# Antibody Fv variants against a Helicobacter DUF3240 domain-containing protein

Target sequence: MLALEIYIDICLKDALIDYLFEKGFDDFFYVECYKYAASSLLLSQKEQVSGRKDYAKFKLFLSDETALSLAQALKNQFASKEIKLFCSQTHEL

Starting Fv, with heavy (H:) and light (L:) chains each numbered sequentially: VH: EVQLVQSGAEVKKPGESLKISCKGSGYDFTFEVFSWVRQMPGKGLEWMGFILLFRSYTNYAPSFQGQVTISADKSISTAYLQWSSLKASDTAMYYCARGRNHGFGSRIDSWGQGTLVTVSS VL: DIQMTQSPSSLSASVGDRVTITCRASQSIYNYLAWYQQKPGKAPKLLIYATSILQSGVPSRFSGSGSGTDFTLTISSLQPEDFATYYCQQNFGRPGTFGQGTKVEIK

Structure prediction before any mutation:
């Protein structure tokens, strides 16, 4: 089983939610968060004052095959520098 | 247990409007994808687009963008396919369908019975 | 759009024959491939999804294989009720696209 973690710019949150439902993934955890980044990544005045960027984090627990297949589809759909995908081996106790 | 029941066959003239329906029953459609698929006489299947009831979010195949409108009424678990001005080339069987399996996209595992639309002068 | 090409367009076979139908994608679709069966005058029915996973209630004589761009539906021992048109569909890229269909006729 893999834990798939998705980090995306907050402005793409709803697009990612819609995409996950389109692909049949309706069971995930979600939080809003900040990403601290180099000044070159901070585009708005709010971001430049705070030194951070608003992000969303999604977490899904899936079979290995399903997680890797979803990751491939996400990379295709959100082919932008604003999404990062990570996975790790896990198990439910 | 899951049923998708489509509205009856239609005979129309070019230029007329039309709205056909697909009513789901037997489960909660909140998180499901309703798809529309066209089959022209003697031809294969063509995916037209979908709607997520939960978000009222729609997506169209490029060849159908601007040609039809997909909509829904969540309160009665019903999806719609609508034309503002029918053409003779719109003559086809129209299926509604939904995906049930988690993962692997909007594959279609339940189908309505089809609605035959005939557009002739 | 990702184009899906099926082969053959039609075939005739006898009850008990092994039947193979192929589907080729214009680019990699990984394992995002489904197979549908449609009998005359009826709605399509899902047979296989994710390339090789049988849909619930589908007989085990149906199997799917392949990856990337080349995919195969196999009927190990053709039955009279298998007379139908078969479609592959990719749902990796938007829009989802179907192959043109393969008509299977039983002698």
């Amino acid at each position: 089983m893999l834990a798939l973690e998705i980090y995306i710019d907050i402005c793409l949150k709803d697009a990612l939610i819609d995409y996950l439902f389109e692909k049949g993934f309706d069971d995930f955890f979600y939080v809003e968060c900040y990403k601290y980044a180099a000044s070159s990544l901070l585009l708005s005045q709010k971001e430049q004052v705070s030194g951070r960027k608003d992000y969303a984090k999604f977490k899904l627990f899936l079979s290995d095959e399903t997680a890797l297949s979803l990751a491939q589809a996400l990379k295709n759909q959100f082919a932008s520098k604003e999404i990062k995908l990570f996975c790790s081996q896990t198990h439910e106790l | 247990e899951v049923q998708l029941v489509q509205s009856g066959a239609e005979v129309k003239k070019p230029g007329e409007s039309l709205k056909i329906s697909c009513k789901g029953s037997g489960y909660d459609f909140t998180f499901e994808v309703f798809s529309w698929v066209r089959q022209m006489p003697g031809k294969g299947l063509e995916w037209m687009g979908f709607i997520l009831l939960f978000r009222s979010y729609t997506n169209y195949a490029p060849s159908f963008q601007g040609q039809v409108t997909i909509s829904a009424d969540k309160s009665i678990s019903t999806a719609y396919l609508q034309w503002s001005s029918l053409k003779a080339s719109d003559t086809a069987m129209y299926y509604c369908a939904r995906g049930r399996n988690h993962g692997f996209g909007s594959r279609i595992d339940s189908w309505g019975q089809g609605t035959l639309v005939t557009v002739s002068s | 759009d990702i184009q899906m090409t099926q082969s053959p367009s039609s075939l005739s076979a006898s009850v008990g024959d092994r039947v193979t139908i192929t589907c080729r994608a214009s680019q990699s679709i990984y394992n995002y491939l489904a197979w549908y069966q449609q009998k005359p005058g009826k709605a399509p029915k899902l047979l296989i999804y994710a390339t090789s996973i049988l849909q619930s209630g589908v007989p085990s004589r149906f199997s799917g294989s392949g990856s990337g761009t080349d995919f195969t539906l196999t009927i190990s021992s053709l039955q009279p009720e298998d007379f139908a048109t078969y479609y592959c569909q990719q749902n990796f890229g938007r829009p989802g696209t179907f192959g043109q269909g393969t008509k299977v006729e039983i002698k």

All structures and outcomes here are computed, with binding judged from predicted interfaces rather than measured.

## I to R at position L:53

Changing I to R at position L:53, in CDR-L2, gives a poorer predicted binder than the starting design. The isoleucine makes no consistent contact with the target, and the variant cannot be placed with confidence, so the contacts leave the decline unexplained.

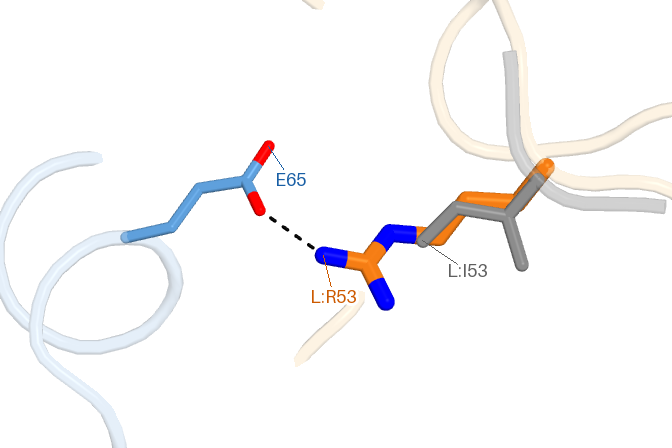
I to R at position L:53 near target E65, with the old side chain gray, the new one orange and target residues blue. Dashes in these pictures mark polar contacts in a single prediction; the discussion ignores those that don't recur across predictions.

## F to L at position H:104

With F to L at position H:104, the variant scores far below the starting design. This CDR-H3 phenylalanine only grazes target K23, F25 and T66, yet leucine yields no reliable pose. The ring may fill space or support the loop in a way the smaller side chain cannot.

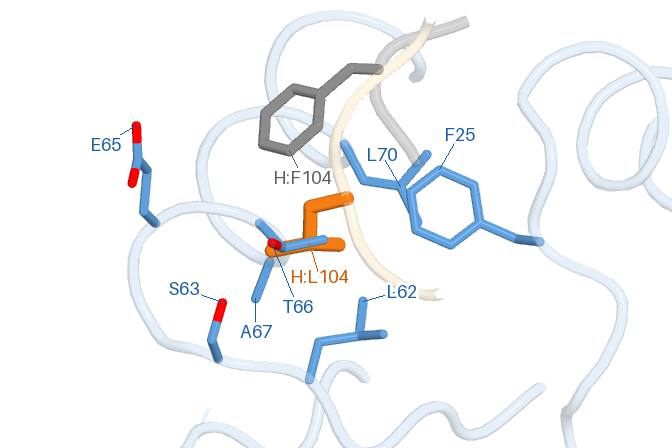
F to L at position H:104, overlaid on the earlier pose, with target residues including F25, T66 and L70.

## F to K at position H:31, Y to K at H:57, G to Q at L:93

A variant combining F to K at position H:31, Y to K at H:57 and G to Q at L:93 ranks higher and becomes the current lead. In CDR-H1, H:K31 keeps the phenylalanine's contact with target F21 and also reaches D26. In CDR-H2, H:K57 only brushes target D18, against which the tyrosine rests. In CDR-L3, L:Q93 turns a marginal contact with target N76 into a hydrogen bond. Lysines plausibly suit this acidic surface, and glutamine pairs well with asparagine, but the individual contributions are unresolved.

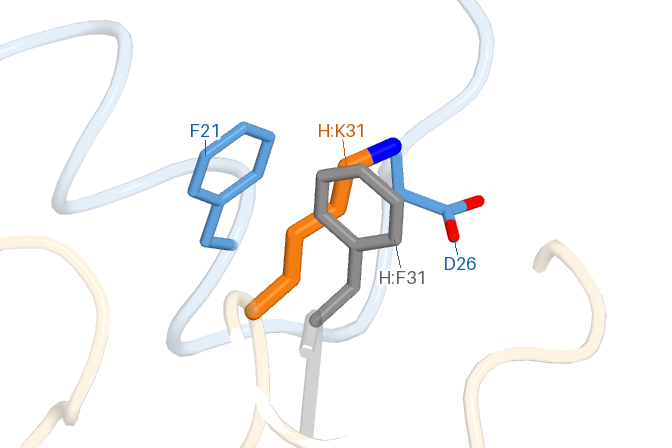
F to K at position H:31, with target F21 and D26.

## F to H at position H:54, G to Y at H:105, Y to F at L:30

Together, F to H at position H:54, G to Y at H:105 and Y to F at L:30 score below the current lead. The more polar H:H54 retains target F21 but loses I17, and H:Y105 lacks the glycine's backbone hydrogen bond to target K23. In CDR-L1, L:F30 keeps target Q72 and adds S69.

Elsewhere, H:F104 gains contact with target F25, but H:V33 leaves E22, L:N31 loses its hydrogen bond to S69, and L:Y32 loses its bond to that residue's backbone. These scattered losses may outweigh the new packing.

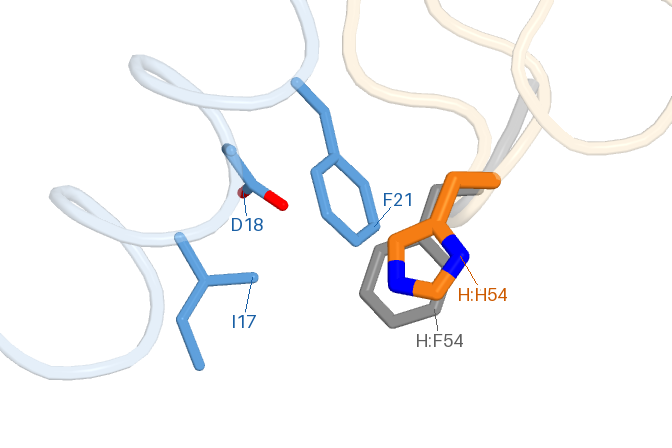
F to H at position H:54, with target I17, D18 and F21.

## H to Q at position H:102, S to T at H:106, D to A at H:109

The CDR-H3 changes H to Q at position H:102, S to T at H:106 and D to A at H:109 leave the ranking about level, and none is kept. H:Q102 gives up a faint contact with target G24, while H:109 has no lasting contact in either form. The hydrogen bond from H:S106 to target K23 gives way to one from H:T106 to the E22 backbone, apparently an even exchange.

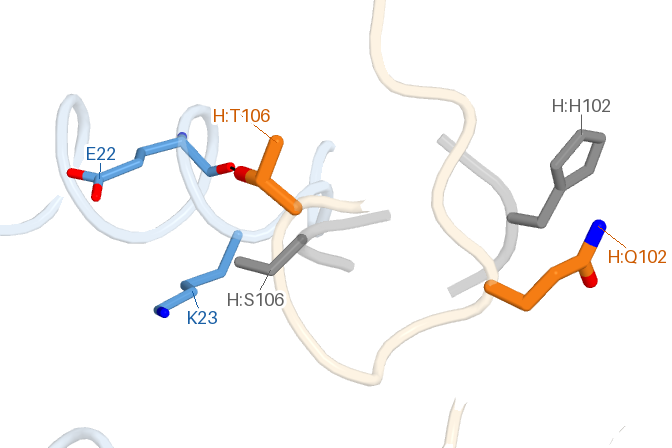
S to T at position H:106 and H to Q at H:102, with target E22 and K23.

## S to Y at position H:106, Y to F at L:32, Q to Y at L:93

Combining S to Y at position H:106, Y to F at L:32 and Q to Y at L:93 produces a poorer predicted binder. L:Y32 hydrogen-bonds to target S69 and to the backbone of S69 and L70, and lies against S69 and A73. Phenylalanine, lacking the hydroxyl, keeps only the S69 packing. L:Y93 likewise rests on target N76 without the glutamine's hydrogen bond.

H:Y106 still bonds to target K23, now backbone to backbone, and H:N101 gains a bond to the G24 backbone. The light chain's lost polar contacts are a plausible cause, though no change is isolated.

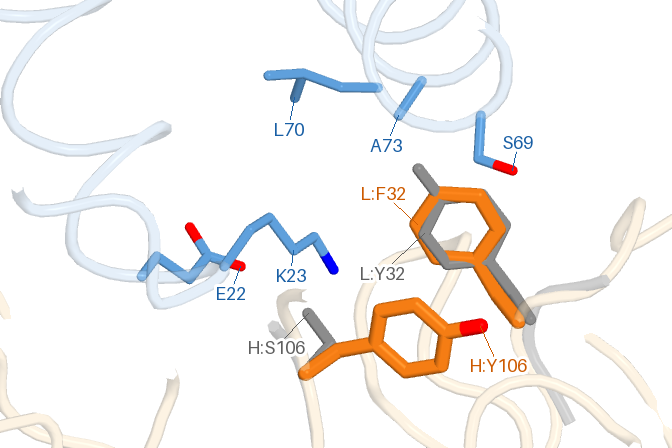
Y to F at position L:32 and S to Y at H:106, with target E22, K23, S69, L70 and A73.

## F to Y at position H:50, Y to F at L:32, R to E at L:94

The variant with F to Y at position H:50, Y to F at L:32 and R to E at L:94 ranks far lower and has no dependable pose. In the current lead, H:F50 sits against target E22 and L:R94 forms a salt bridge with it. Glutamate at L:94 would bring like charges together, while L:32 again loses its hydroxyl. Both could contribute, as could the added hydroxyl at H:50.

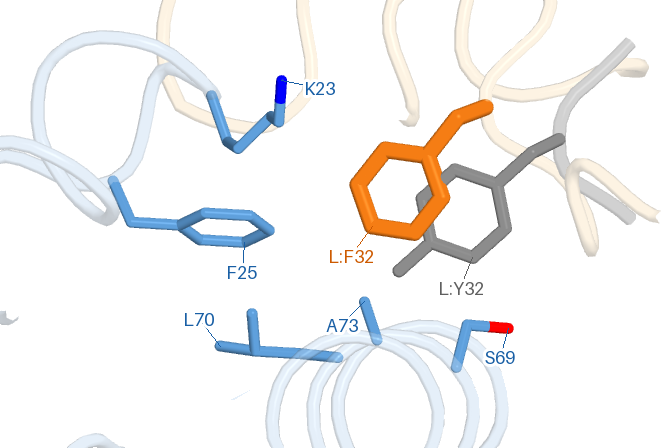
Y to F at position L:32, with target K23, F25, S69, L70 and A73.

## G to Y at position L:96

Changing G to Y at position L:96 gives a far better predicted binder, which becomes the current lead. The CDR-L3 glycine has no stable target contact, whereas tyrosine both packs against target E22 and hydrogen-bonds to it. The ring likely fills vacant space while its hydroxyl gives the carboxylate another partner. L:Y32 loses a hydrogen bond to target S69 but keeps its bonds to the backbone.

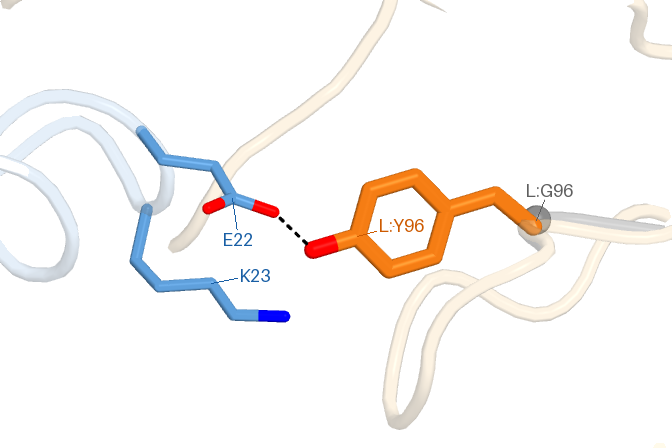
G to Y at position L:96, with target E22 and K23.

## G to E at position H:105, Y to K at L:30, N to Q at L:91

With G to E at position H:105, Y to K at L:30 and N to Q at L:91, the design scores far below the current lead. H:E105 loses the glycine's slight contact with target G24. L:K30 touches target S69 as well as Q72, and L:Q91 preserves the backbone hydrogen bond to K23.

The pose shifts, however. H:R55 moves from target D14 toward I17 and F21, H:K31 leaves F21, H:V33 leaves E22, and H:N101 bonds to the E22 backbone. Both replacements of H:G105 occur in lower-ranking variants, suggesting that the loop needs glycine's small size or flexibility, although neither is tested alone.

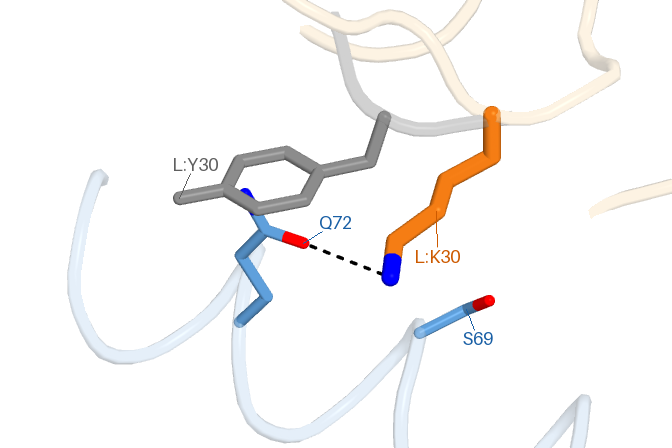
Y to K at position L:30, with target S69 and Q72.

## R to H at position H:55, F to L at L:92, R to I at L:94

A variant carrying R to H at position H:55, F to L at L:92 and R to I at L:94 ranks lower. H:R55 forms salt bridges with target D14 and D18, while the shorter histidine only packs against and hydrogen-bonds to D18. L:I94 scarcely reaches target E22, removing that salt bridge too. L:L92 keeps target A73 and N76 and gains a backbone bond to K23, but loses Q72. L:Y32 regains its bond to target S69. The added hydrogen bonds seem not to make up for the lost charge pairing.

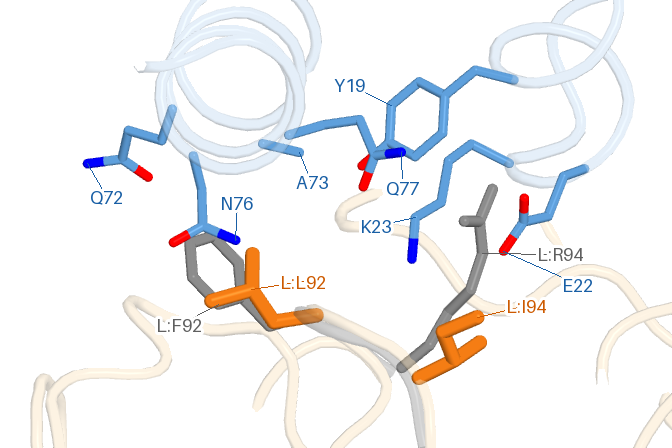
F to L at position L:92 and R to I at L:94, with target residues including E22, K23, Q72, A73 and N76.

## K to W at position H:31, H to Y at H:102, Y to R at L:96

Introducing K to W at position H:31, H to Y at H:102 and Y to R at L:96 makes a far poorer predicted binder, with no trustworthy pose. The changes replace the lysine lying on target F21 and D26, a histidine skimming G24, and the tyrosine bonded to E22. Arginine could in principle pair with E22, but might be repelled by nearby L:R94, and the larger rings might crowd the interface. The cause remains uncertain.

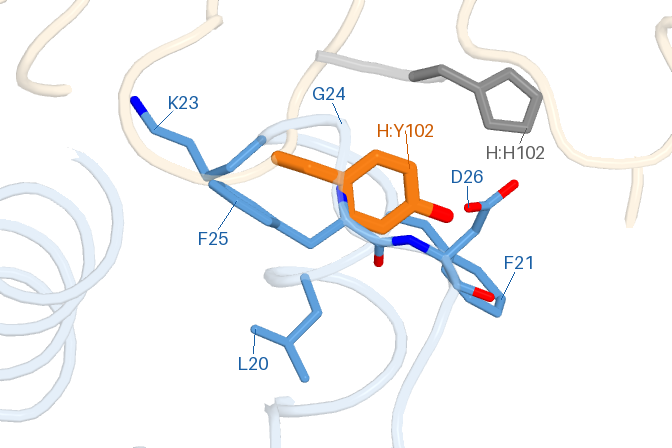
H to Y at position H:102, overlaid on the earlier pose, with target residues including F21, G24 and D26.

## Y to F at position L:30, Y to R at L:32, R to Y at L:94

The light-chain changes Y to F at position L:30, Y to R at L:32 and R to Y at L:94 rank far lower together. L:F30 again adds target S69 to its Q72 contact. L:R32 hydrogen-bonds to S69 but loses the tyrosine's packing and its bonds to the target backbone. L:Y94 replaces the E22 salt bridge with packing and a hydrogen bond.

H:K57 now pairs with target E22 and L:N31 touches E65. However, L:Y96 loses its bond to E22, L:N31 its bond to S69, and L:F92 its contact with N76. The new contacts appear to be poor substitutes for the original network.

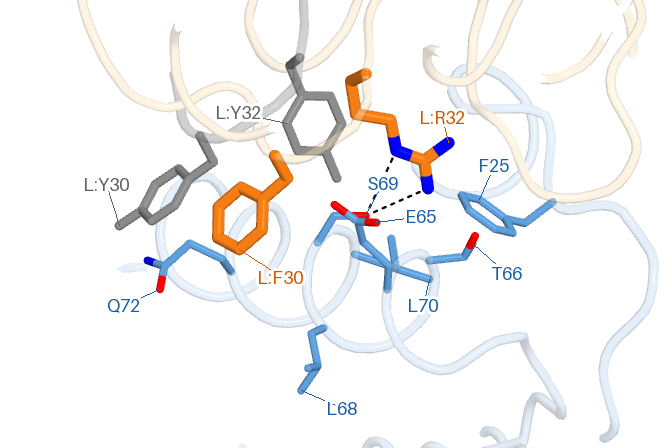
Y to R at position L:32 and Y to F at L:30, with target residues including E65, S69, L70 and Q72.

## S to T at position H:106

On its own, S to T at position H:106 scores about the same as the current lead and is not kept. Serine here just skims target G24, whereas threonine hydrogen-bonds to the backbone of E22, K23 and G24 and packs against K23. The contacts do not explain why this richer network brings no predicted benefit.

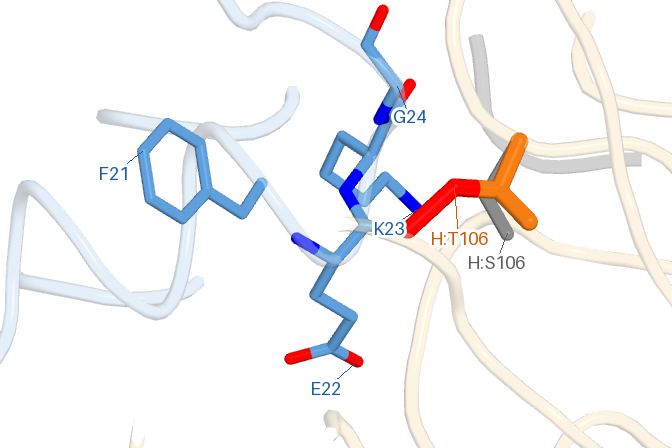
S to T at position H:106, with target F21, E22, K23 and G24.

## Y to H at position L:30

The ranking is essentially unchanged by Y to H at position L:30, so tyrosine stays. Histidine maintains the packing against target Q72 and adds a hydrogen bond to it. Either ring seems adequate, perhaps because the new bond merely replaces one to water.

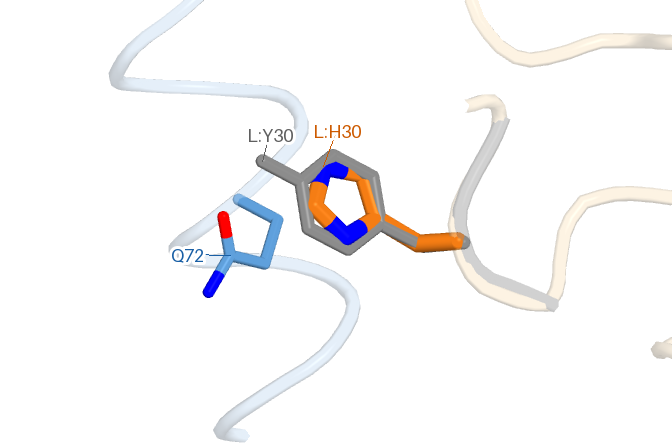
Y to H at position L:30, with target Q72.

## F to R at position L:92

After F to R at position L:92, the variant scores far below the current lead. The phenylalanine lies across target Q72, A73 and N76, and with arginine no convincing pose emerges. A flexible, charged side chain probably suits this uncharged helical patch poorly.

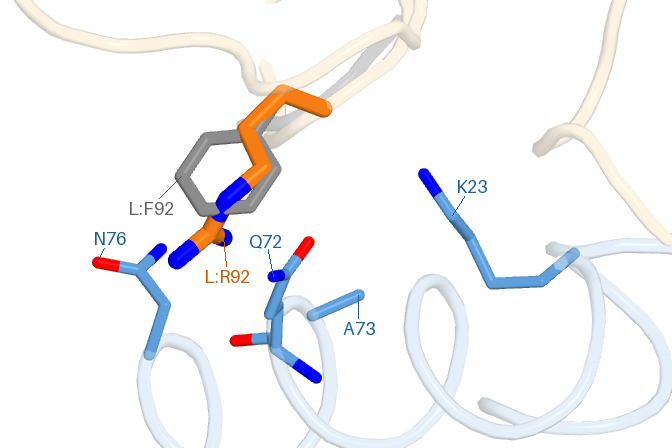
F to R at position L:92, overlaid on the earlier pose, with target K23, Q72, A73 and N76.

## The resulting design and what the target favors

The best design carries F to K at position H:31, Y to K at H:57, G to Q at L:93 and G to Y at L:96. It is a far better predicted binder than the starting Fv, and its modelled interface is moderately confident.

Final sequence: VH: EVQLVQSGAEVKKPGESLKISCKGSGYDFTKEVFSWVRQMPGKGLEWMGFILLFRSKTNYAPSFQGQVTISADKSISTAYLQWSSLKASDTAMYYCARGRNHGFGSRIDSWGQGTLVTVSS VL: DIQMTQSPSSLSASVGDRVTITCRASQSIYNYLAWYQQKPGKAPKLLIYATSILQSGVPSRFSGSGSGTDFTLTISSLQPEDFATYYCQQNFQRPYTFGQGTKVEIK

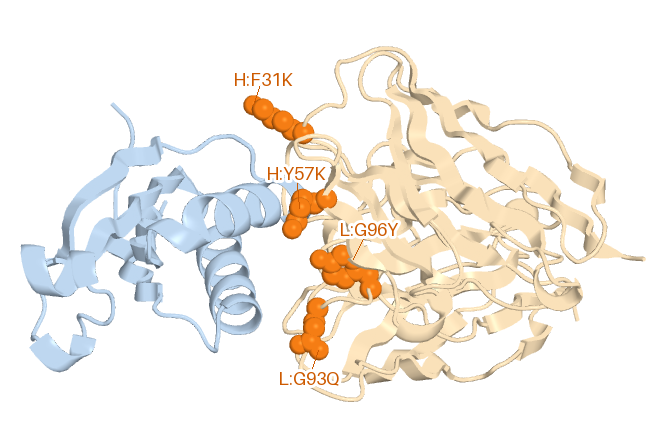
The final complex, with the target pale blue, the binder pale orange and side chains that differ from the start as orange spheres.

On the target helix spanning D14 to K23, the predictions favor surrounding E22 with tyrosine at L:96, arginine at L:94 and hydrophobic packing from H:V33 and H:F50. Arginine at H:55 suits target D14 and D18. Hydrophobic H:L52 and H:F54 cover target F21, with H:K31 extending to D26, while L:91 bonds to K23 through its backbone.

On the target helix spanning E65 to Q77, they favor aromatic side chains supported by hydrogen bonds. Phenylalanine at L:92 covers target Q72, A73 and N76, and phenylalanine at H:104 rests on T66 and S69 in the final model. Tyrosine at L:32 reaches the target backbone at S69 and L70, while the amides of L:N31 and L:Q93 bond to S69 and N76. Histidine is tolerated at L:30, as is threonine at H:106.

The predictions most directly disfavor arginine at L:92 or L:53 and leucine at H:104. Less certainly, because the evidence comes from combined changes, they argue against replacing L:Y32, L:R94, H:R55 or H:G105.